Scientist: The target is the Glyoxalase/Bleomycin resistance-like N-terminal domain-containing protein from the Bacteroidota/Chlorobiota group.
Target sequence: MTQELWLNLPVKDLKKTKAFFTSLGFETMRDAPEMVGFKIGNVPVMMVSHTQFEKYALHKVTDTSNSSEVLISVAAPDRKYVDSMAFTVEKAGGKVFSLPSEIQGWLYSCAFTDLDGHRWNLLYMDPGKMPEPL
Starting binder sequence: DKSFEAIKKDGISYFKKRVGQQFKEKDFTEEDIKIGSFLALLRARHFAKEHGLPDKWKEYAKKLKKVLKKYEKEAKKLLKEKKKKQ

Here is the predicted structure of the unmutated complex.
Amino acid sequence: MTQELWLNLPVKDLKKTKAFFTSLGFETMRDAPEMVGFKIGNVPVMMVSHTQFEKYALHKVTDTSNSSEVLISVAAPDRKYVDSMAFTVEKAGGKVFSLPSEIQGWLYSCAFTDLDGHRWNLLYMDPGKMPEPL
Amino acid sequence: DKSFEAIKKDGISYFKKRVGQQFKEKDFTEEDIKIGSFLALLRARHFAKEHGLPDKWKEYAKKLKKVLKKYEKEAKKLLKEKKKKQ
Repeated sequence: MTQELWLNLPVKDLKKTKAFFTSLGFETMRDAPEMVGFKIGNVPVMMVSHTQFEKYALHKVTDTSNSSEVLISVAAPDRKYVDSMAFTVEKAGGKVFSLPSEIQGWLYSCAFTDLDGHRWNLLYMDPGKMPEPL
Repeated sequence: DKSFEAIKKDGISYFKKRVGQQFKEKDFTEEDIKIGSFLALLRARHFAKEHGLPDKWKEYAKKLKKVLKKYEKEAKKLLKEKKKKQ
């Protein structure tokens, strides 16, 4: 039996969040008064208003300005996609905090924050250069 | 200015590496050149911020942008010639 995984992320402004992730090329899968959902790979990611998130979690929304508890990694199909995403994030009002670069010769990645300070990692793993399993 | 020369050298190297890697792709376009130039400037901004040069960054960004425009023009010329051979 395979269980499905979904994420809920608190956001300040659903309309701005919708525009941001749409401009990154993600397709909305749900649009409701207190949340907007995006399918990222096979994982539904629900962006939820602070009020509704606190009702779900029975806990206050964290302050992302000085700390993080999650880093969300997303696979990229090639190096060009990583570069384009970094460009688009900056134009859309996010912040690239790690620019597209090679890591260990087989990993090409960038990292960015969205409008709410959630941290994202975008990775291309070059299959022709990946180290062999031990 | 040694700080600017280091930032310029790094930014040009980054631009050339990114653009050069993608130039051989059939779907390479002028947009890819623009993206490479933007990322080189963003990289230089990060370098300047790391070294505590926020006031000088605006000056350095203007200078680097002018330098990168020369490299952009050359890359666009090569792309145009490549497409004529196809």
Every structure and every binding outcome we discuss is computed, not measured.

The first candidate pairs two mutations, D27A and F38V. In the starting binder, D27 sits in a loop, where its side chain forms a salt bridge with the target's K80 and its backbone hydrogen-bonds to the same residue. F38, on helix 2, lies against the target's F87, E90 and K91. Does the pair confer improved recognition of the target?

Colleague: No, recognition is predicted to worsen, and by a large margin. The model finds no placement it trusts, so new contacts can't be read. The pair removes a charge that suits K80 and shrinks an aromatic side chain, and either loss could plausibly hurt. We can't divide the blame. The starting binder remains the incumbent.

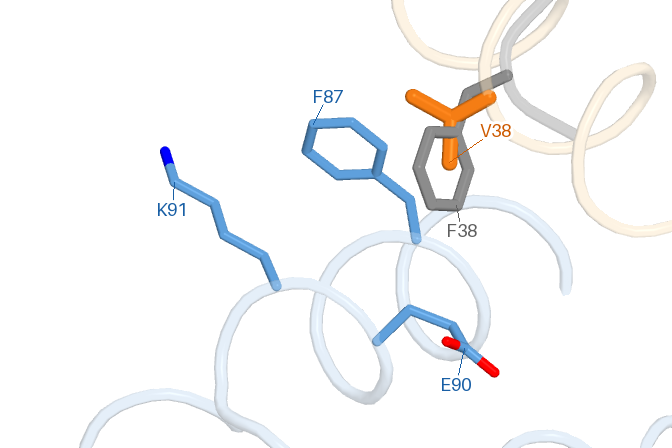
Close-up of F38V with the target's F87, E90 and K91; the old side chain is gray, the new one orange and the target's residues blue. Each close-up shows one of several predicted models, with close polar atoms joined by dashes; the description keeps to bonds found in a majority of the models.

Scientist: Next is L42R, also on helix 2. L42 rests on the target's E90, V96 and L99. Could the mutation weaken the interaction with the target?

Colleague: Yes, it likely weakens it, and the predicted drop is large. Again there is no reliable pose to read. The probable reason is that arginine brings charge and bulk to a spot where leucine meets the greasy V96 and L99. E90 is nearby with the opposite charge, but that evidently doesn't compensate in the model. The incumbent is unchanged.

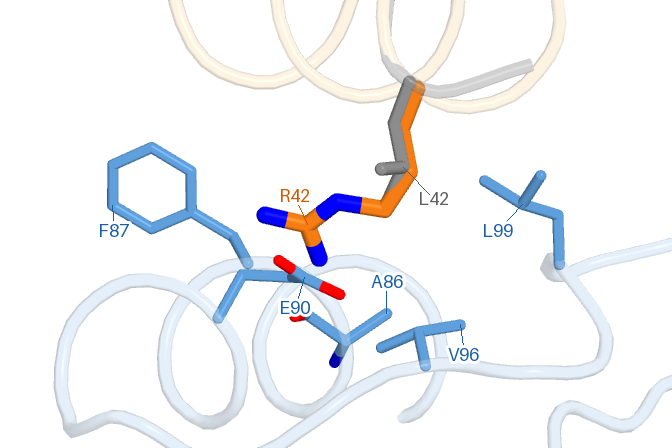
Close-up of L42R, laid onto the earlier design's pose, with the target's A86, F87, E90, V96 and L99.

Scientist: Now E31Y, near the start of helix 2. E31 makes only marginal contact with the target's F87. Is the mutation tolerated without loss of affinity?

Colleague: No, some affinity is predicted to be lost, a plain drop rather than a collapse. Y31 does settle against F87, as one aromatic ring near another might. But the binder's L39 loses its contact with the target's L99, and my inference is that the new contact doesn't repay the old one. The incumbent stays.

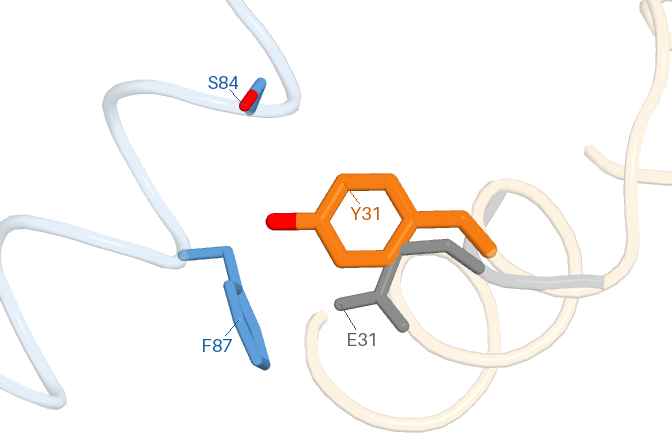
Close-up of E31Y with the target's S84 and F87.

Scientist: The next candidate is D32F. D32, on helix 2, touches the target's K80 and forms a salt bridge with it. Which direction does binding move?

Colleague: Nowhere; predicted binding stays flat. F32 still lies against K80, but the salt bridge is gone. Perhaps the ring's contact with the lysine's long chain makes up for the lost charge attraction. With no gain, the mutation isn't carried forward.

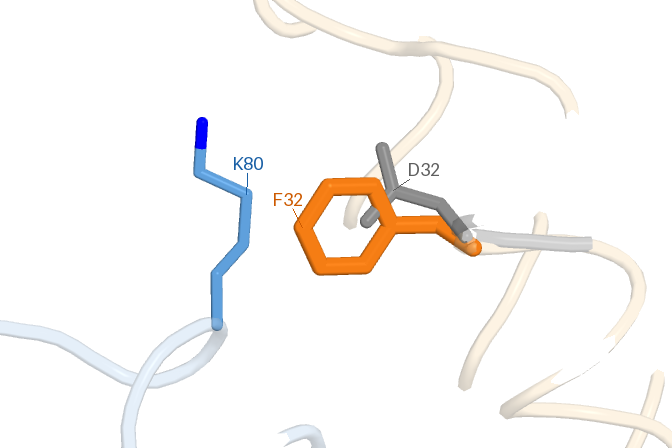
Close-up of D32F with the target's K80.

Scientist: Then two neighbors on helix 2 change together, F38I and L39F. F38 still covers F87, E90 and K91, while L39 sits against the target's D83, L99 and P100. Would this variant bind weaker than the incumbent, or stronger?

Colleague: Weaker, most likely, with a large predicted loss. No dependable pose comes out. One mutation removes a ring and the other adds one next door, so the likely trouble is a changed fit at a packed surface. Which of the two matters more is unknown. The incumbent holds.

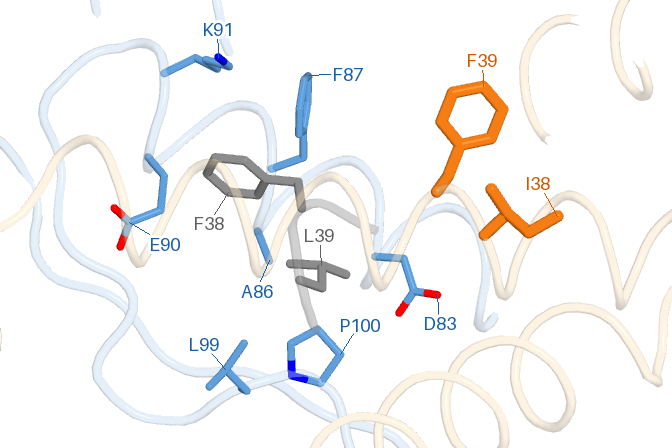
Close-up of F38I and L39F, laid onto the earlier design's pose, with the target's D83, A86, F87, E90, K91, L99 and P100.

Scientist: Suppose D27E and L39K come together. D27 has its salt bridge and backbone hydrogen bond to K80, and L39 has its contacts with D83, L99 and P100. What outcome for binding would you anticipate?

Colleague: A decline, predicted to be large, again without a trustworthy pose. D27E keeps the negative charge and only lengthens the side chain. L39K puts a charge where leucine meets L99 and P100, which makes it the natural suspect, though the pair doesn't prove it. The incumbent is still the starting binder.

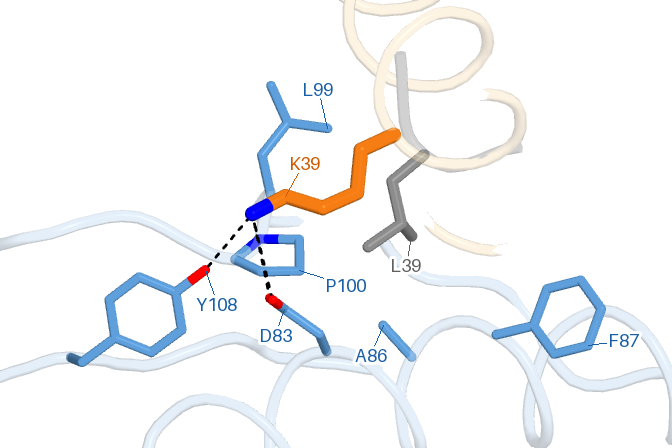
Close-up of L39K with the target's D83, A86, F87, L99, P100 and Y108.

Scientist: What about R18Y with R43W? R18, on helix 1, forms a salt bridge with the target's D83, and it both hydrogen-bonds to and lies against Y108. R43, on helix 2, rests on L99. Does this pair confer improved recognition?

Colleague: No, recognition is predicted to worsen greatly, and the new contacts can't be resolved. Tyrosine can't supply the positive charge that pairs with D83, and tryptophan is a bulky replacement at 43. Either could be responsible. Neither mutation is kept.

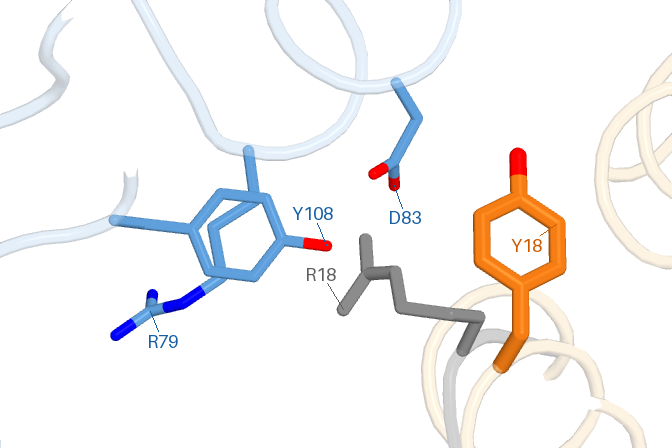
Close-up of R18Y with the target's R79, D83 and Y108.

Scientist: Next, I35Q and F38Y, both on helix 2. I35 sits against the target's D83, S84 and F87, and F38 against F87, E90 and K91. Could they weaken the interaction?

Colleague: Yes, they likely weaken it, with a large predicted drop. This time the contacts are visible. Q35 gains a hydrogen bond to S84 and still touches F87, but leaves D83. Y38 keeps all of F38's partners. Elsewhere, L39 loses L99 and P100, and L42 loses V96. Polar groups added to a greasy surface may be disturbing it, though the pair doesn't say which one. The incumbent stands.

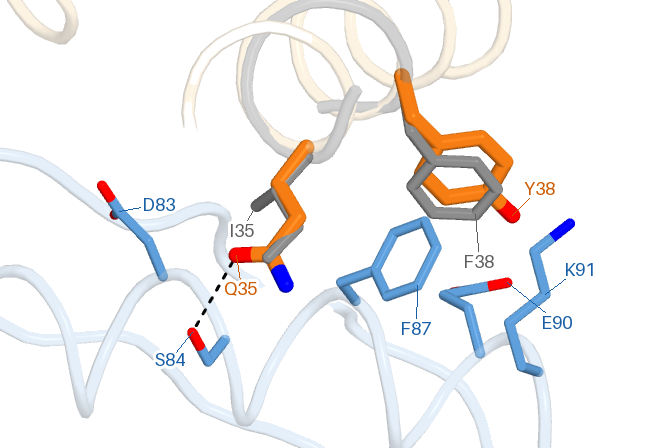
Close-up of I35Q and F38Y with the target's D83, S84, F87, E90 and K91.

Scientist: Now R18Q with L39V. R18 has the salt bridge to D83 and its contacts with Y108; L39 has D83, L99 and P100. Is the pair tolerated without loss of affinity?

Colleague: No, affinity is predicted to be lost, and heavily. There is no confident pose. Glutamine gives up the charge facing D83, and valine is smaller than leucine, so less of the greasy surface may be covered. The two effects can't be separated here. The incumbent stays put.

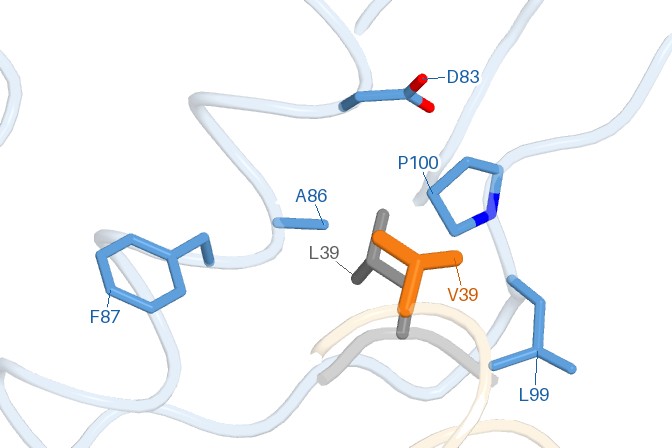
Close-up of L39V with the target's D83, A86, F87, L99 and P100.

Scientist: The next candidate combines S13D and R43K. S13, on helix 1, has no steady contact with the target, and R43 rests on L99. Which direction does binding move?

Colleague: Upward, a plain predicted improvement. Yet the contacts hardly explain it: D13 still touches nothing steadily, and K43 lies on L99 just as R43 did. We can't tell which mutation helps. Both are carried forward, and this candidate becomes the incumbent.

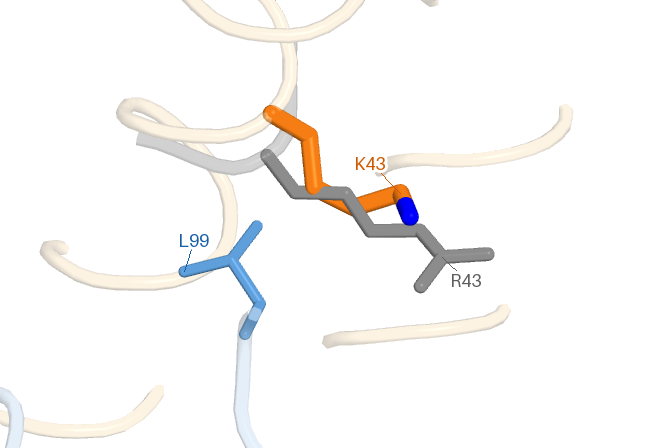
Close-up of R43K with the target's L99.

Scientist: On that background, try R18Q and Q22K, both on helix 1. R18 now touches D83 and forms a salt bridge with it, while Q22 only grazes the target's K80 and D83. Would this variant bind weaker than the incumbent, or stronger?

Colleague: Probably neither; the two are predicted to be roughly equal. Q18 hydrogen-bonds to Y108, and K22 takes over the salt bridge with D83. The positive charge facing D83 has in effect moved from one position to the other, which may be why nothing shifts. The incumbent keeps R18 and Q22.

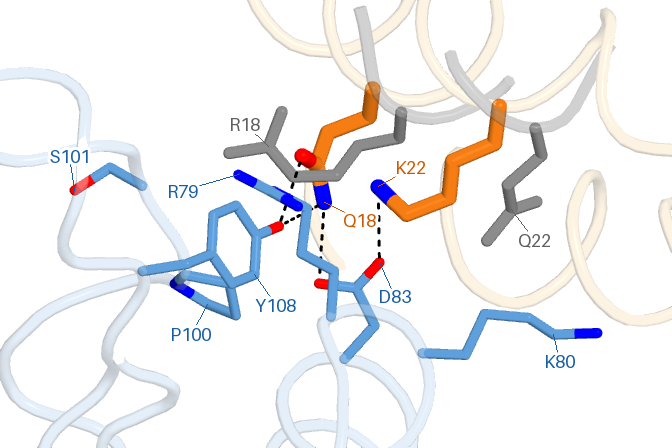
Close-up of R18Q and Q22K with the target's R79, K80, D83, P100, S101 and Y108.

Scientist: If you tried Y14V in the binder, what would you anticipate? Y14, on helix 1, packs against L99, and its side chain hydrogen-bonds to the backbone of P100.

Colleague: A decline, and a large one by prediction. V14 makes no steady contact with the target. Valine has neither the ring nor the hydroxyl, so it can't replace either interaction. Other contacts go too: D27's backbone bond to K80, F38's contact with K91, and L39's with A86. This mutation stands alone, so the loss traces to position 14. The incumbent is unchanged.

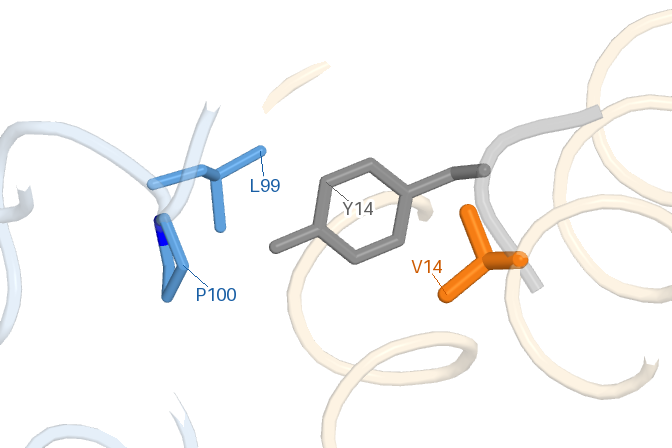
Close-up of Y14V with the target's L99 and P100.

Scientist: Now Q22R by itself. Q22 barely reaches K80 and D83. Does the mutation confer improved recognition?

Colleague: Yes, recognition is predicted to improve plainly. R22 forms a salt bridge with D83 and lies along the target's R79 and K80. R18 gives up its own salt bridge with D83, and R22 sits uncomfortably near the like-charged K80. The likely benefit is a longer, charged side chain that gains both the acid and more surface. Q22R joins S13D and R43K in the new incumbent.

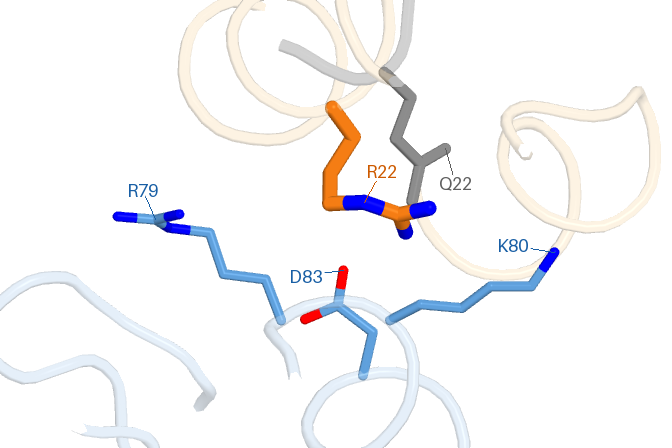
Close-up of Q22R with the target's R79, K80 and D83.

Scientist: Next is E25V, in the loop after helix 1. E25 is only just within reach of the target's R79. Could it weaken the interaction?

Colleague: Yes, it likely weakens it, by a plain predicted margin. V25 has no steady contact. K34 gains F87, but Y14 loses L99 and R18 loses Y108. Removing a negative charge near R79 may contribute, though so slight a contact makes that tentative. The incumbent remains.

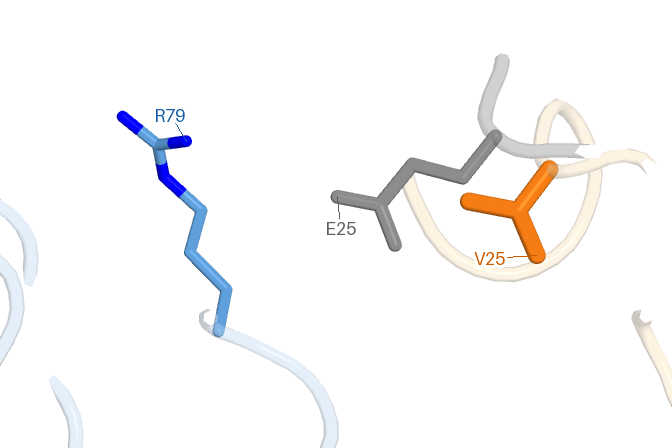
Close-up of E25V with the target's R79.

Scientist: Then R18F. In the current incumbent, R18 rests on Y108 and no longer pairs with D83. Is the mutation tolerated without loss of affinity?

Colleague: No, affinity is predicted to be lost, again plainly. F18 lies against D83 instead of Y108, and the binder's Q21 loses its hydrogen bond to the target's E102. A greasy ring beside an acid is a poor match, which is the likely reason. The incumbent is kept.

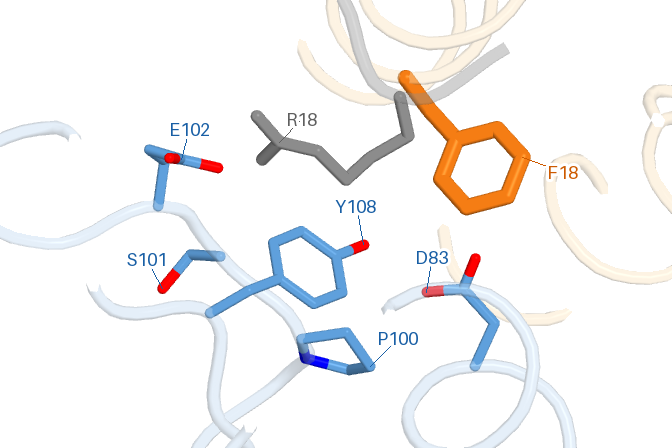
Close-up of R18F with the target's D83, P100, S101, E102 and Y108.

Scientist: And K49E, toward the end of helix 2? K49 has no steady contact with the target. Which direction does binding move?

Colleague: Nowhere; it is predicted to stay flat. E49 touches nothing steadily either, so reversing the charge there seems to matter little. R22 loses its contact with R79, without visible cost. The mutation isn't adopted.

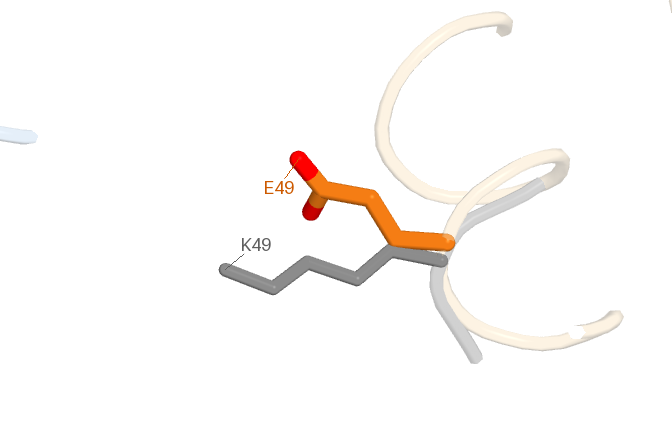
Close-up of K49E, with no target residue close enough to be drawn.

Scientist: So which design ends up best overall?

Colleague: The incumbent carrying S13D, R43K and Q22R, predicted to be a large improvement on the starting binder.
Final binder sequence: DKSFEAIKKDGIDYFKKRVGQRFKEKDFTEEDIKIGSFLALLKARHFAKEHGLPDKWKEYAKKLKKVLKKYEKEAKKLLKEKKKKQ

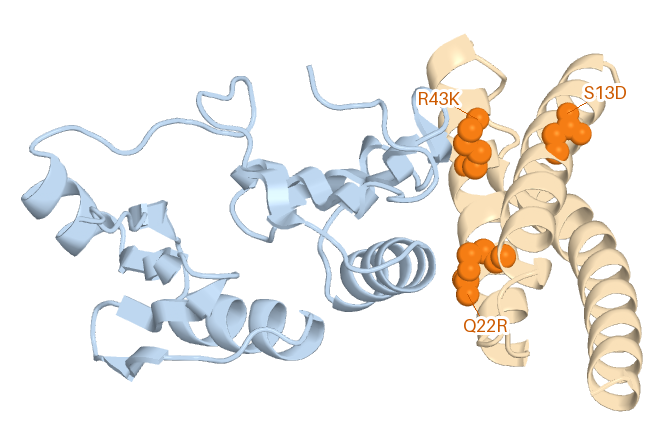
The whole final complex, target pale blue and binder pale orange, with the side chains that differ from the start shown as orange spheres.

Scientist: What does this target want from a binder, then?

Colleague: The predictions favor a greasy face on helix 2, with I35, F38, L39 and L42 covering the target's F87, L99 and their neighbors. At 42, avoid arginine. At 38 and 39, every replacement tried comes out far worse, but always in a pair, so keeping phenylalanine and leucine is sensible rather than proven. The same caution covers I35.

On helix 1, keep Y14 for its ring and its hydrogen bond to P100. Put a long, positive side chain at 22 to meet D83; arginine there helps on its own. Position 18 can apparently be glutamine when 22 is lysine, but phenylalanine is unfavorable.

Near the basic R79 and K80, E25 is worth keeping. D27 has only been changed in losing pairs, and D32 can become phenylalanine at no predicted cost. Avoid tyrosine at 31, where a new contact comes at the expense of an old one. H46, which bonds to V96's backbone and covers F97 and L99, is untested, so I'd leave it alone.